The target is a vesicle-fusing ATPase from Arabidopsis, possibly just one domain of it. The site combines a helical surface, where leucines lie among polar and charged residues, with an adjoining loop.

Target sequence: MAGARSKADVTSPLRYDERLRILEAATEKMRKEGALDSNLNLGVIASRTVNYDRPELELLVRLAQGNALSTQLLRKRGDPTTEGLKLTIGDFTSAMVDVKPASENESSSSSP

Our starting binder is a nanobody: EVQLVESGGGLVQAGGSLRLSCVASGITVKDYAMAWYRQPPGNERDWVATIVLRRIFYADSVKGRFTVSRDNAKNTLYLQMNSLEPEDTATYYCWDAFDNIWGQGTLVTVSS

Structure prediction before any mutation:
């Protein structure tokens, strides 16, 4: 009963709690540096990332961080710094436009 | 492990050009937020340029003279520096924003 998982499920979609753990792990350094917006709820991100695998979730975090940096650079107009950088839910929402689960990436996106 | 190696620095006359390279291992430059910084002798590091996703940002002091590009096949970030001025003399560093990893730097000296 110790919750051992079968190796046969390696390709199964990640559950919500697994996606949440991946997002928490991927943002842990930023959280320790005070770089997460106080209103950022990773549970919301996990609920919106159904069918994302671990590499896709990790890429999502990297692109969200990139969006946050881009926003800071536009607002400051001076030398950029990671000091005071805040990762927001909007940064993730924008990143989801660029990162899709593999099943969606197989399609041509020429039509709406 | 992430490793960044800068090269291409040297001595150049004012008005000249150089191209710096930053070869990355342990990351894929096309998916990362990366930047060029420079440290003039006896001064703090100054931001030069940032590339994140498809956006490129430049410090005002280098706009129109410096260009950032990537070669994904070589996993390399470039800084093309044109119309060099003595004030551009510095050690130039490549930076991986997500991992907070710096290269060891390459020295550019611009003689009048």
């Amino acid at each position: 009963m110790a919750g051992a998982r079968s190796k046969a499920d390696v390709t199964s979609p990640l559950r919500y709690d697994e996606r949440l753990r991946i997002l928490e792990a991927a943002t842990e350094k930023m959280r320790k540096e005070g770089a997460l917006d106080s209103n950022l709820n990773l549970g919301v991100i996990a609920s919106r990332t159904v069918n994302y695998d671990r590499p896709e979730l990790e890429l999502l975090v990297r692109l969200a961080q990139g969006n946050a940096l881009s926003t800071q650079l536009l607002r400051k107009r001076g030398d950029p710094t990671t000091e005071g950088l805040k990762l927001t839910i909007g940064d993730f929402t924008s990143a989801m436009v660029d990162v899709k689960p593999a099943s969606e990436n197989e399609s041509s996106s020429s039509s709406p | 492990e992430v490793q960044l190696v800068e090269s291409g620095g040297g001595l150049v006359q004012a008005g000249g050009s150089l191209r710096l390279s930053c070869v990355a291992s342990g990351i894929t430059v096309k998916d990362y937020a990366m930047a060029w910084y420079r440290q003039p002798p006896g001064n703090e590091r100054d931001w030069v340029a940032t590339i994140v996703l498809r956006r490129i940002f430049y410090a005002d002091s280098v706009k129109g003279r410096f260009t950032v590009s990537r070669d994904n096949a070589k996993n390399t970030l470039y800084l093309q520096m044109n119309s060099l001025e003595p004030e551009d003399t510095a050690t130039y560093y490549c930076w991986d924003a997500f991992d907070n990893i710096w290269g060891q730097g390459t020295l550019v000296t611009v003689s009048s």

Nothing here is measured in a lab: both structures and outcomes are computed predictions. Numbering runs sequentially along each chain, without an antibody scheme.

## Round 1: Y32D+A97F

We begin with two changes. The binder's Tyr32, in CDR1, rests against target Arg62, while Ala97, in CDR3, only grazes target Leu69.

The pair scores far above the start and becomes the working design. Binder Asp32 and Asp99 both gain salt bridges to Arg62, and Phe97 contacts target Leu69, Pro80, Thr81, Thr82 and Leu85. Charge pairing and better filling may both help, but we cannot divide the credit.

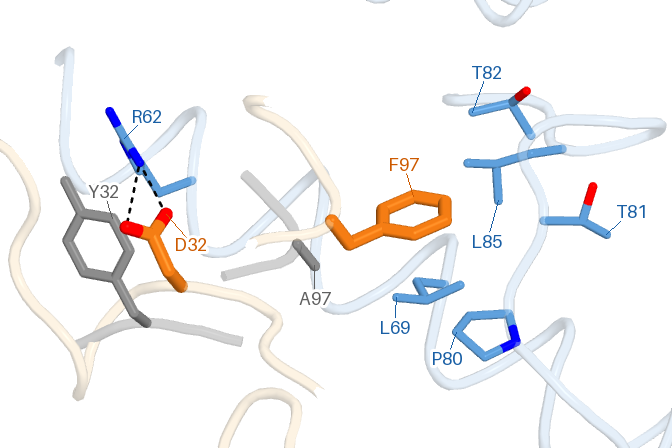
Y32D+A97F, with old side chains gray, new ones orange, and target residues, including Arg62, Leu69 and Pro80, blue. Here and below, any dashes link polar atoms that lie close in one sampled model; some don't hold up in repeat predictions, and the text doesn't count them.

## Round 2: F57Y

Phe57, in CDR2, lies against target Leu73 and Leu74. We add a hydroxyl, and the predicted effect is strongly negative. Tyr57 touches target Ser70 and Leu74 but leaves Leu73, and binder Phe97 loses target Pro80 and Thr81. The polar tip probably fits this greasy patch poorly.

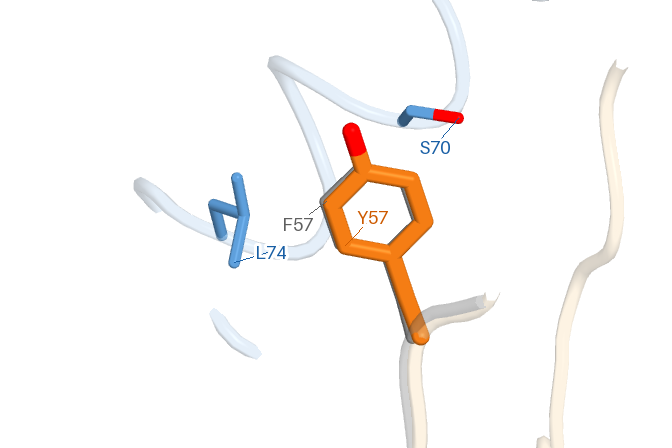
F57Y near target Ser70 and Leu74, with the old binder laid onto the new pose.

## Round 3: L53I

Leu53, also in CDR2, spans target Leu63, Gly66 and Asn67. Its isomer scores below the working design. Ile53 retains only Gly66, and binder Asp99 loses its salt bridge. Branching closer to the backbone may limit its reach along the helix.

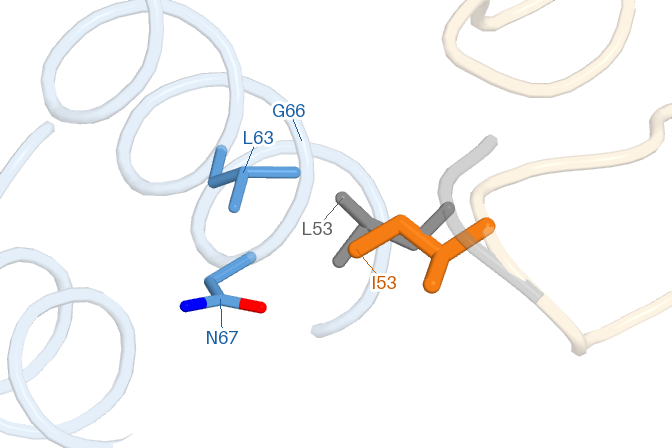
L53I beside target Leu63, Gly66 and Asn67.

## Round 4: W95Y

Trp95, in CDR3, just brushes target Pro80. With tyrosine here the predicted effect is positive, and we keep the change. Tyr95 has no stable target contact, but binder Tyr37 gains a hydrogen bond to target Asp79, and target Leu85 switches from binder Phe97 to Phe98. The benefit looks indirect: perhaps the smaller ring lets its neighbours settle.

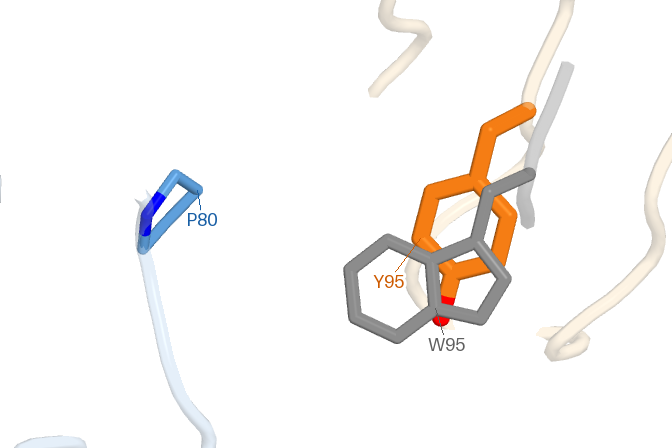
W95Y with target Pro80.

## Round 5: F97L+F98S

Now two CDR3 rings change together. Phe97 meets target Leu69 and Pro80 through Thr82, and Phe98 meets target Gln65, Leu69 and Leu85.

This variant scores far below the working design. Leu97 keeps only Leu69 and Pro80, while Ser98 merely skims target Arg62 and Gln65. Lost hydrophobic packing is the likely cost, at either position or both.

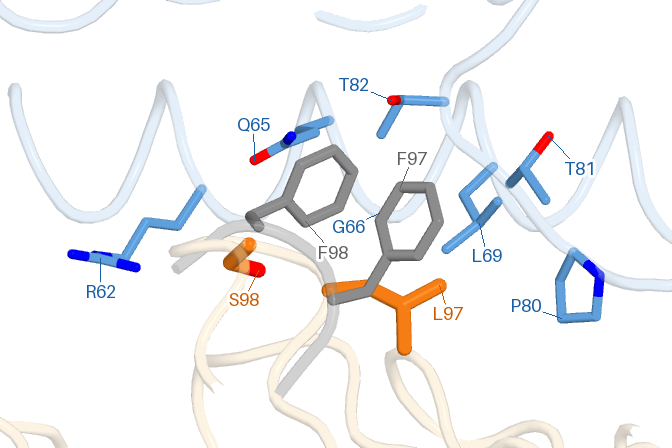
F97L+F98S amid target residues including Gln65, Leu69 and Pro80.

## Round 6: L53P+R55K

In CDR2, Leu53 covers target Leu63, Gly66 and Asn67, and Arg55 leans on target Leu74. Replacing both has a large negative predicted effect. Pro53 reaches only Leu63, and Lys55 makes faint contact with target Ser70 and Leu74. Proline's short, rigid ring is a plausible cause, though it is not tested alone.

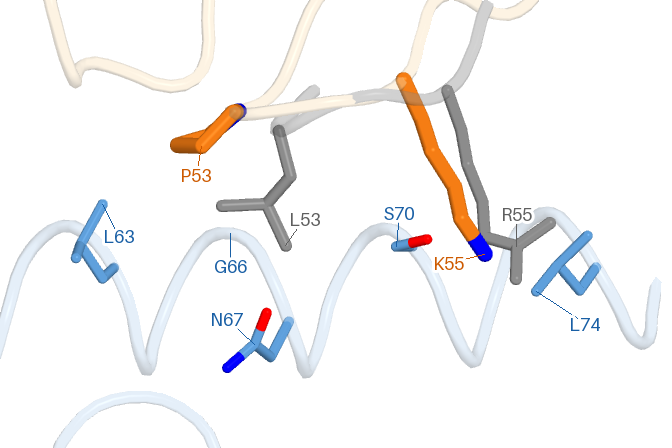
L53P+R55K with target Leu63, Gly66, Asn67, Ser70 and Leu74.

## Round 7: D99K

Asp99, in CDR3, forms a salt bridge with target Arg62. With its charge reversed, the binder scores far below the working design. Lys99 sits near Arg62, the pose moves, and binder Asp31, Asp32 and Tyr37 lose packing contacts. Repulsion between positive charges is the natural reading.

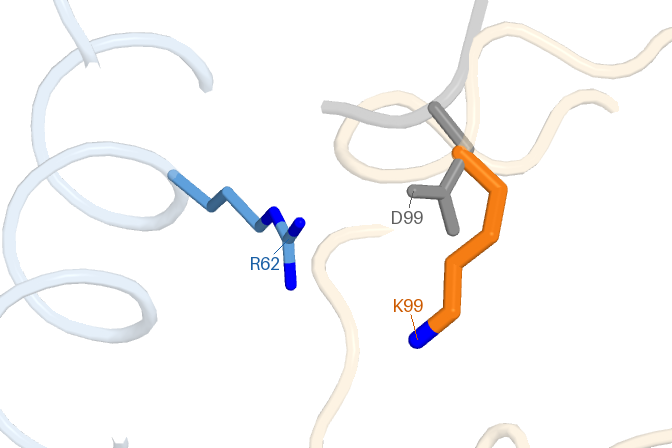
D99K near target Arg62, with the old binder superimposed on the new pose.

## Round 8: F98N

The binder's Phe98 sits against target Gln65, Leu69 and Leu85. For asparagine, the predicted effect is strongly negative. Asn98 contacts target Arg62 instead and hydrogen-bonds to its backbone, while binder Asp32 and Tyr37 lose packing. The new bond apparently cannot replace the ring's broad nonpolar surface.

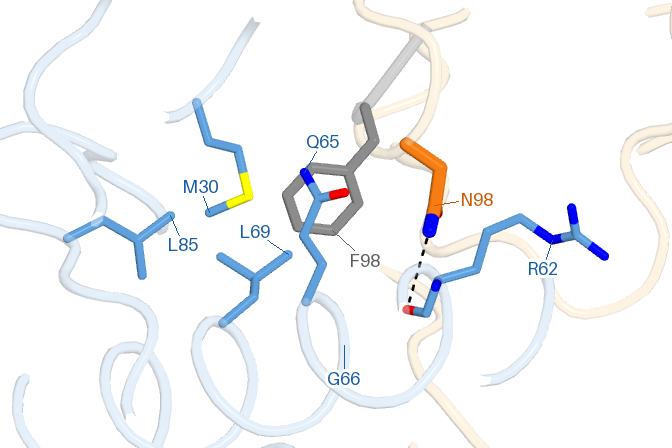
F98N among target residues including Arg62, Gln65, Leu69 and Leu85.

## Round 9: R55N

Binder Arg55, resting on target Leu74, becomes a shorter, neutral asparagine. The result is about level, so the working design stays. Asn55 hydrogen-bonds to target Ser70, and binder Val52 loses target Leu69. The gains and losses may simply cancel.

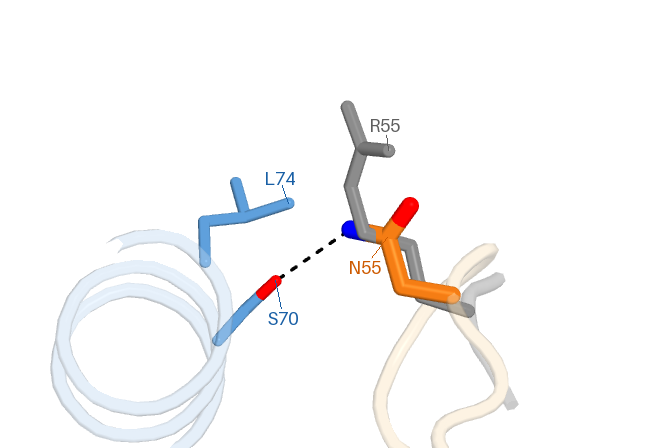
R55N beside target Ser70 and Leu74.

## Round 10: L53R

Here binder Leu53, against target Leu63, Gly66 and Asn67, becomes arginine. It scores above the working design and is carried forward. Arg53 preserves that packing, hydrogen-bonds to Asn67 and forms a salt bridge with the target's Asp98. Its long stem seems to do leucine's job while its charged tip finds new partners.

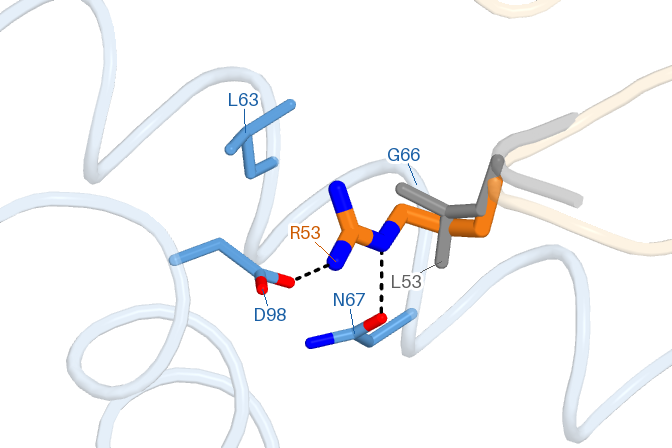
L53R with target Leu63, Gly66, Asn67 and Asp98.

## Round 11: R54Q+F57L

In CDR2, Arg54 scarcely reaches target Asp98, and Phe57 covers target Leu73 and Leu74. The predicted effect of changing both is negative. Gln54 has no lasting contact, Leu57 keeps only Leu73, and binder Arg53 loses packing against target Asn67. New contacts from binder Thr50 and Arg55 apparently fail to offset losing the ring, the charge or both.

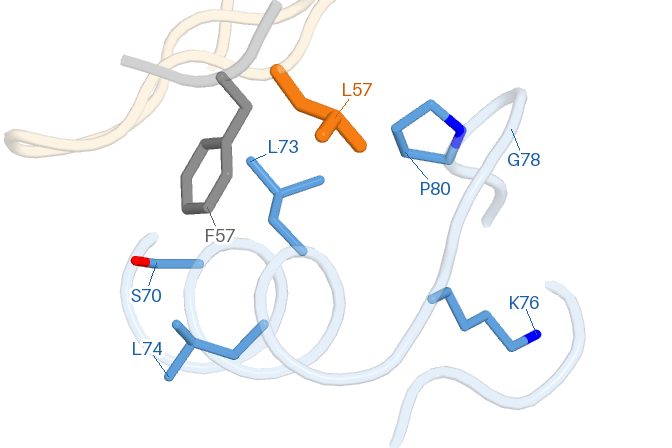
F57L near target residues including Leu73 and Leu74.

## Round 12: F97G

We remove the side chain of binder Phe97, which touches target Leu69 and Pro80 through Thr82. The variant scores far below the working design. Gly97 hardly meets Leu69, the pose shifts, and binder Phe98 loses target Leu85. The ring probably anchors CDR3, and glycine's flexibility may add to the cost.

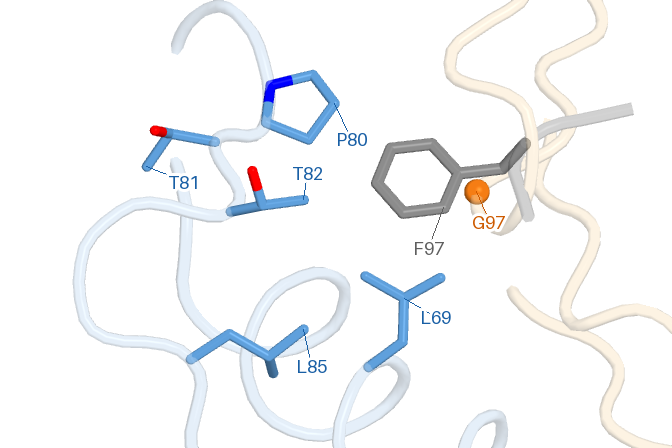
F97G with target Leu69, Pro80, Thr81, Thr82 and Leu85.

## Round 13: F57I

Binder Phe57, across target Leu73 and Leu74, becomes isoleucine. This scores below the working design. Like leucine, Ile57 holds only Leu73, which suggests that hydrophobicity is not enough without the shape to reach both residues.

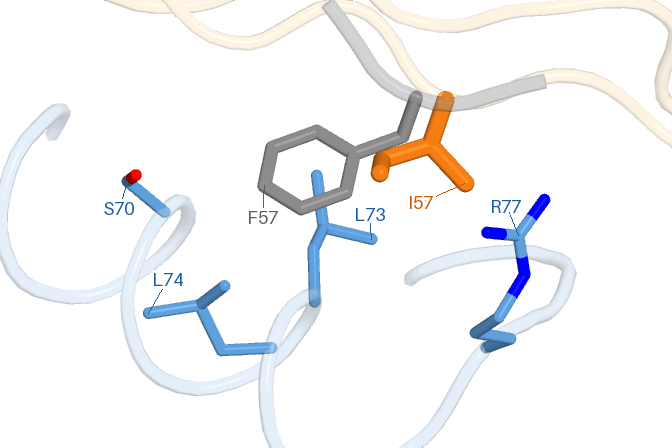
F57I beside target Ser70, Leu73, Leu74 and Arg77.

## Round 14: R53L+F97A

Two binder positions return to their starting residues. Arg53 engages target Leu63, Gly66, Asn67 and Asp98, while Phe97 lies on target Leu69 and the loop.

The predicted effect is large and negative. Leu53 keeps the packing but lacks the hydrogen bond and salt bridge, and Ala97 only brushes target Leu69 and Pro80. Given the earlier single changes, both probably contribute.

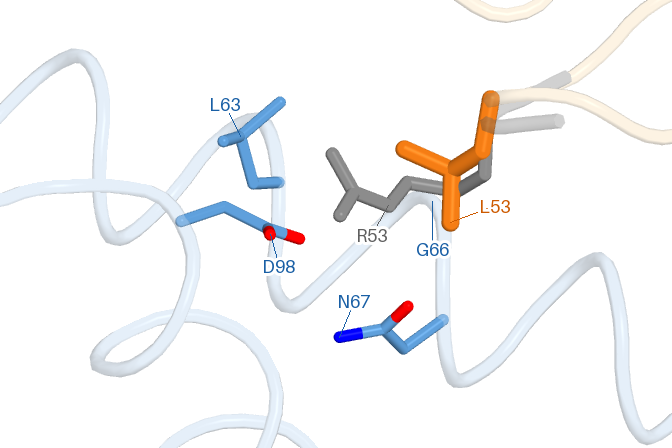
R53L with target Leu63, Gly66, Asn67 and Asp98.

## Round 15: D32Y+F97G

Binder Asp32 pairs with target Arg62, and Phe97 spans target Leu69 and the loop. With both replaced, the binder scores far below the working design. Tyr32 touches Arg62 without a salt bridge, Gly97 has no steady contact, and in the shifted pose binder Tyr37 leaves target Asp79. Since F97G alone is already very costly, we cannot tell what D32Y adds.

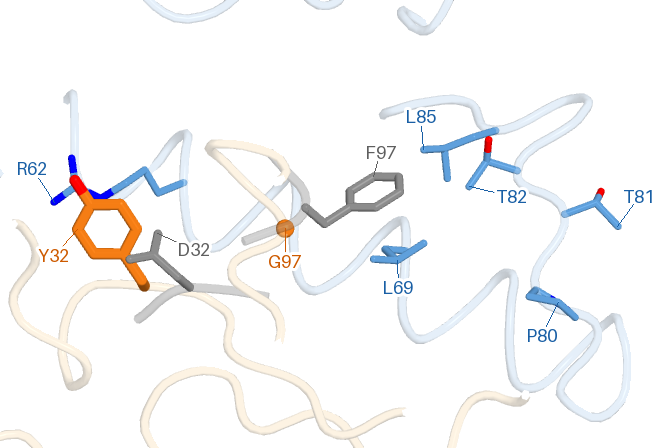
D32Y+F97G among target residues including Arg62, Leu69 and Pro80.

## Round 16: R55Q

Glutamine replaces binder Arg55, which contacts target Leu74. The predicted effect is roughly neutral, and we stay with arginine. Gln55 only grazes target Ser70, while binder Phe98 picks up target Arg62. As with asparagine, the arginine's contact seems dispensable.

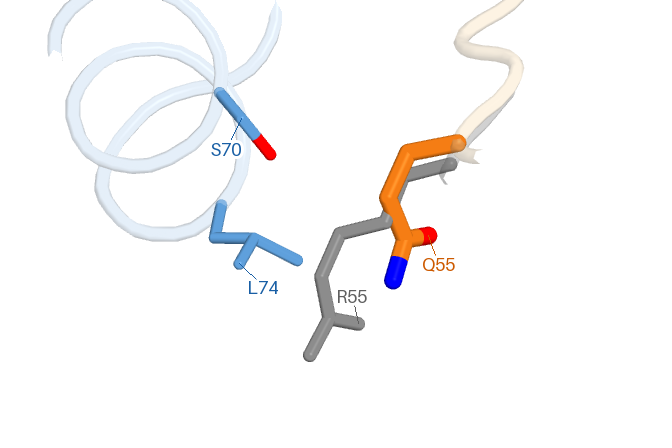
R55Q near target Ser70 and Leu74.

## Round 17: D32E+V52T

Binder Asp32 has its salt bridge to target Arg62, and Val52, in CDR2, nestles against target Gly66 and Ser70. Together, the changes score below the working design. Glu32 keeps the bridge and Thr52 hydrogen-bonds to Ser70, but binder Arg53 loses its hold on target Gly66 and Asn67. That disturbance may explain the drop, and either change could cause it.

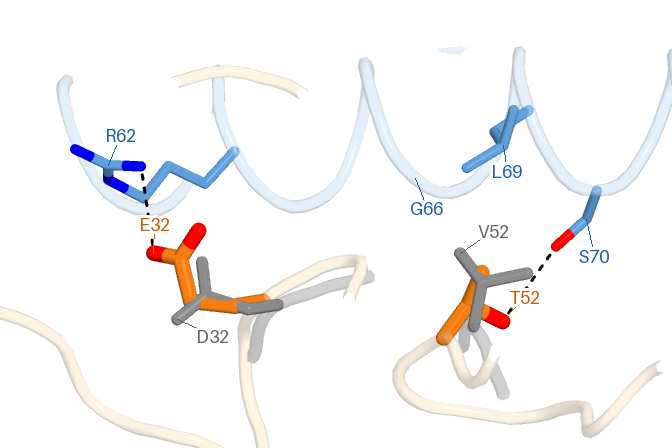
D32E+V52T with target Arg62, Gly66, Leu69 and Ser70.

## What the predictions favor

The best design carries Y32D+L53R+W95Y+A97F. It scores far above the start, and its interface is predicted with confidence.

Its sequence is: EVQLVESGGGLVQAGGSLRLSCVASGITVKDDAMAWYRQPPGNERDWVATIVRRRIFYADSVKGRFTVSRDNAKNTLYLQMNSLEPEDTATYYCYDFFDNIWGQGTLVTVSS

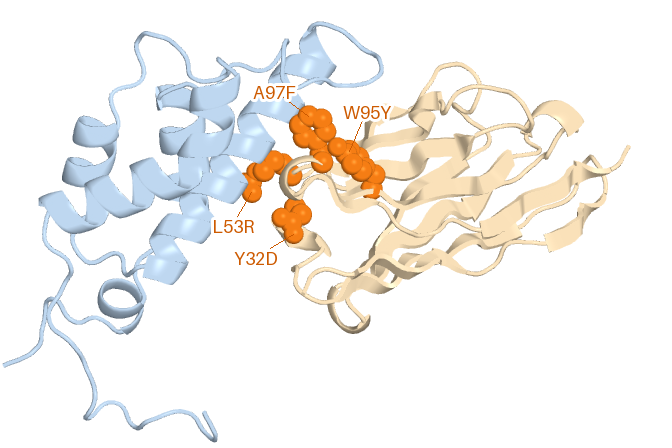
The final complex, with the target pale blue, the binder pale orange and side chains that differ from the start as orange spheres.

The predictions favor phenylalanine at three binder positions: 97 against target Leu69 and the loop, 98 against target Gln65, Leu69 and Leu85, and 57 across target Leu73 and Leu74. At binder position 53 they favor arginine, which both lies along the helix and reaches target Asp98. Tyrosine is preferred to tryptophan at 95, apparently indirectly, while 55 tolerates neutral amides.

Near target Arg62, acidic binder residues look suitable, with two cautions: Asp32 is never tested alone, and Asp99's salt bridge is not among the final design's main contacts. The changes to avoid are lysine at binder position 99, isoleucine and probably proline at 53, tyrosine at 57, and any trade of the three phenylalanines for smaller side chains, even one that offers a hydrogen bond.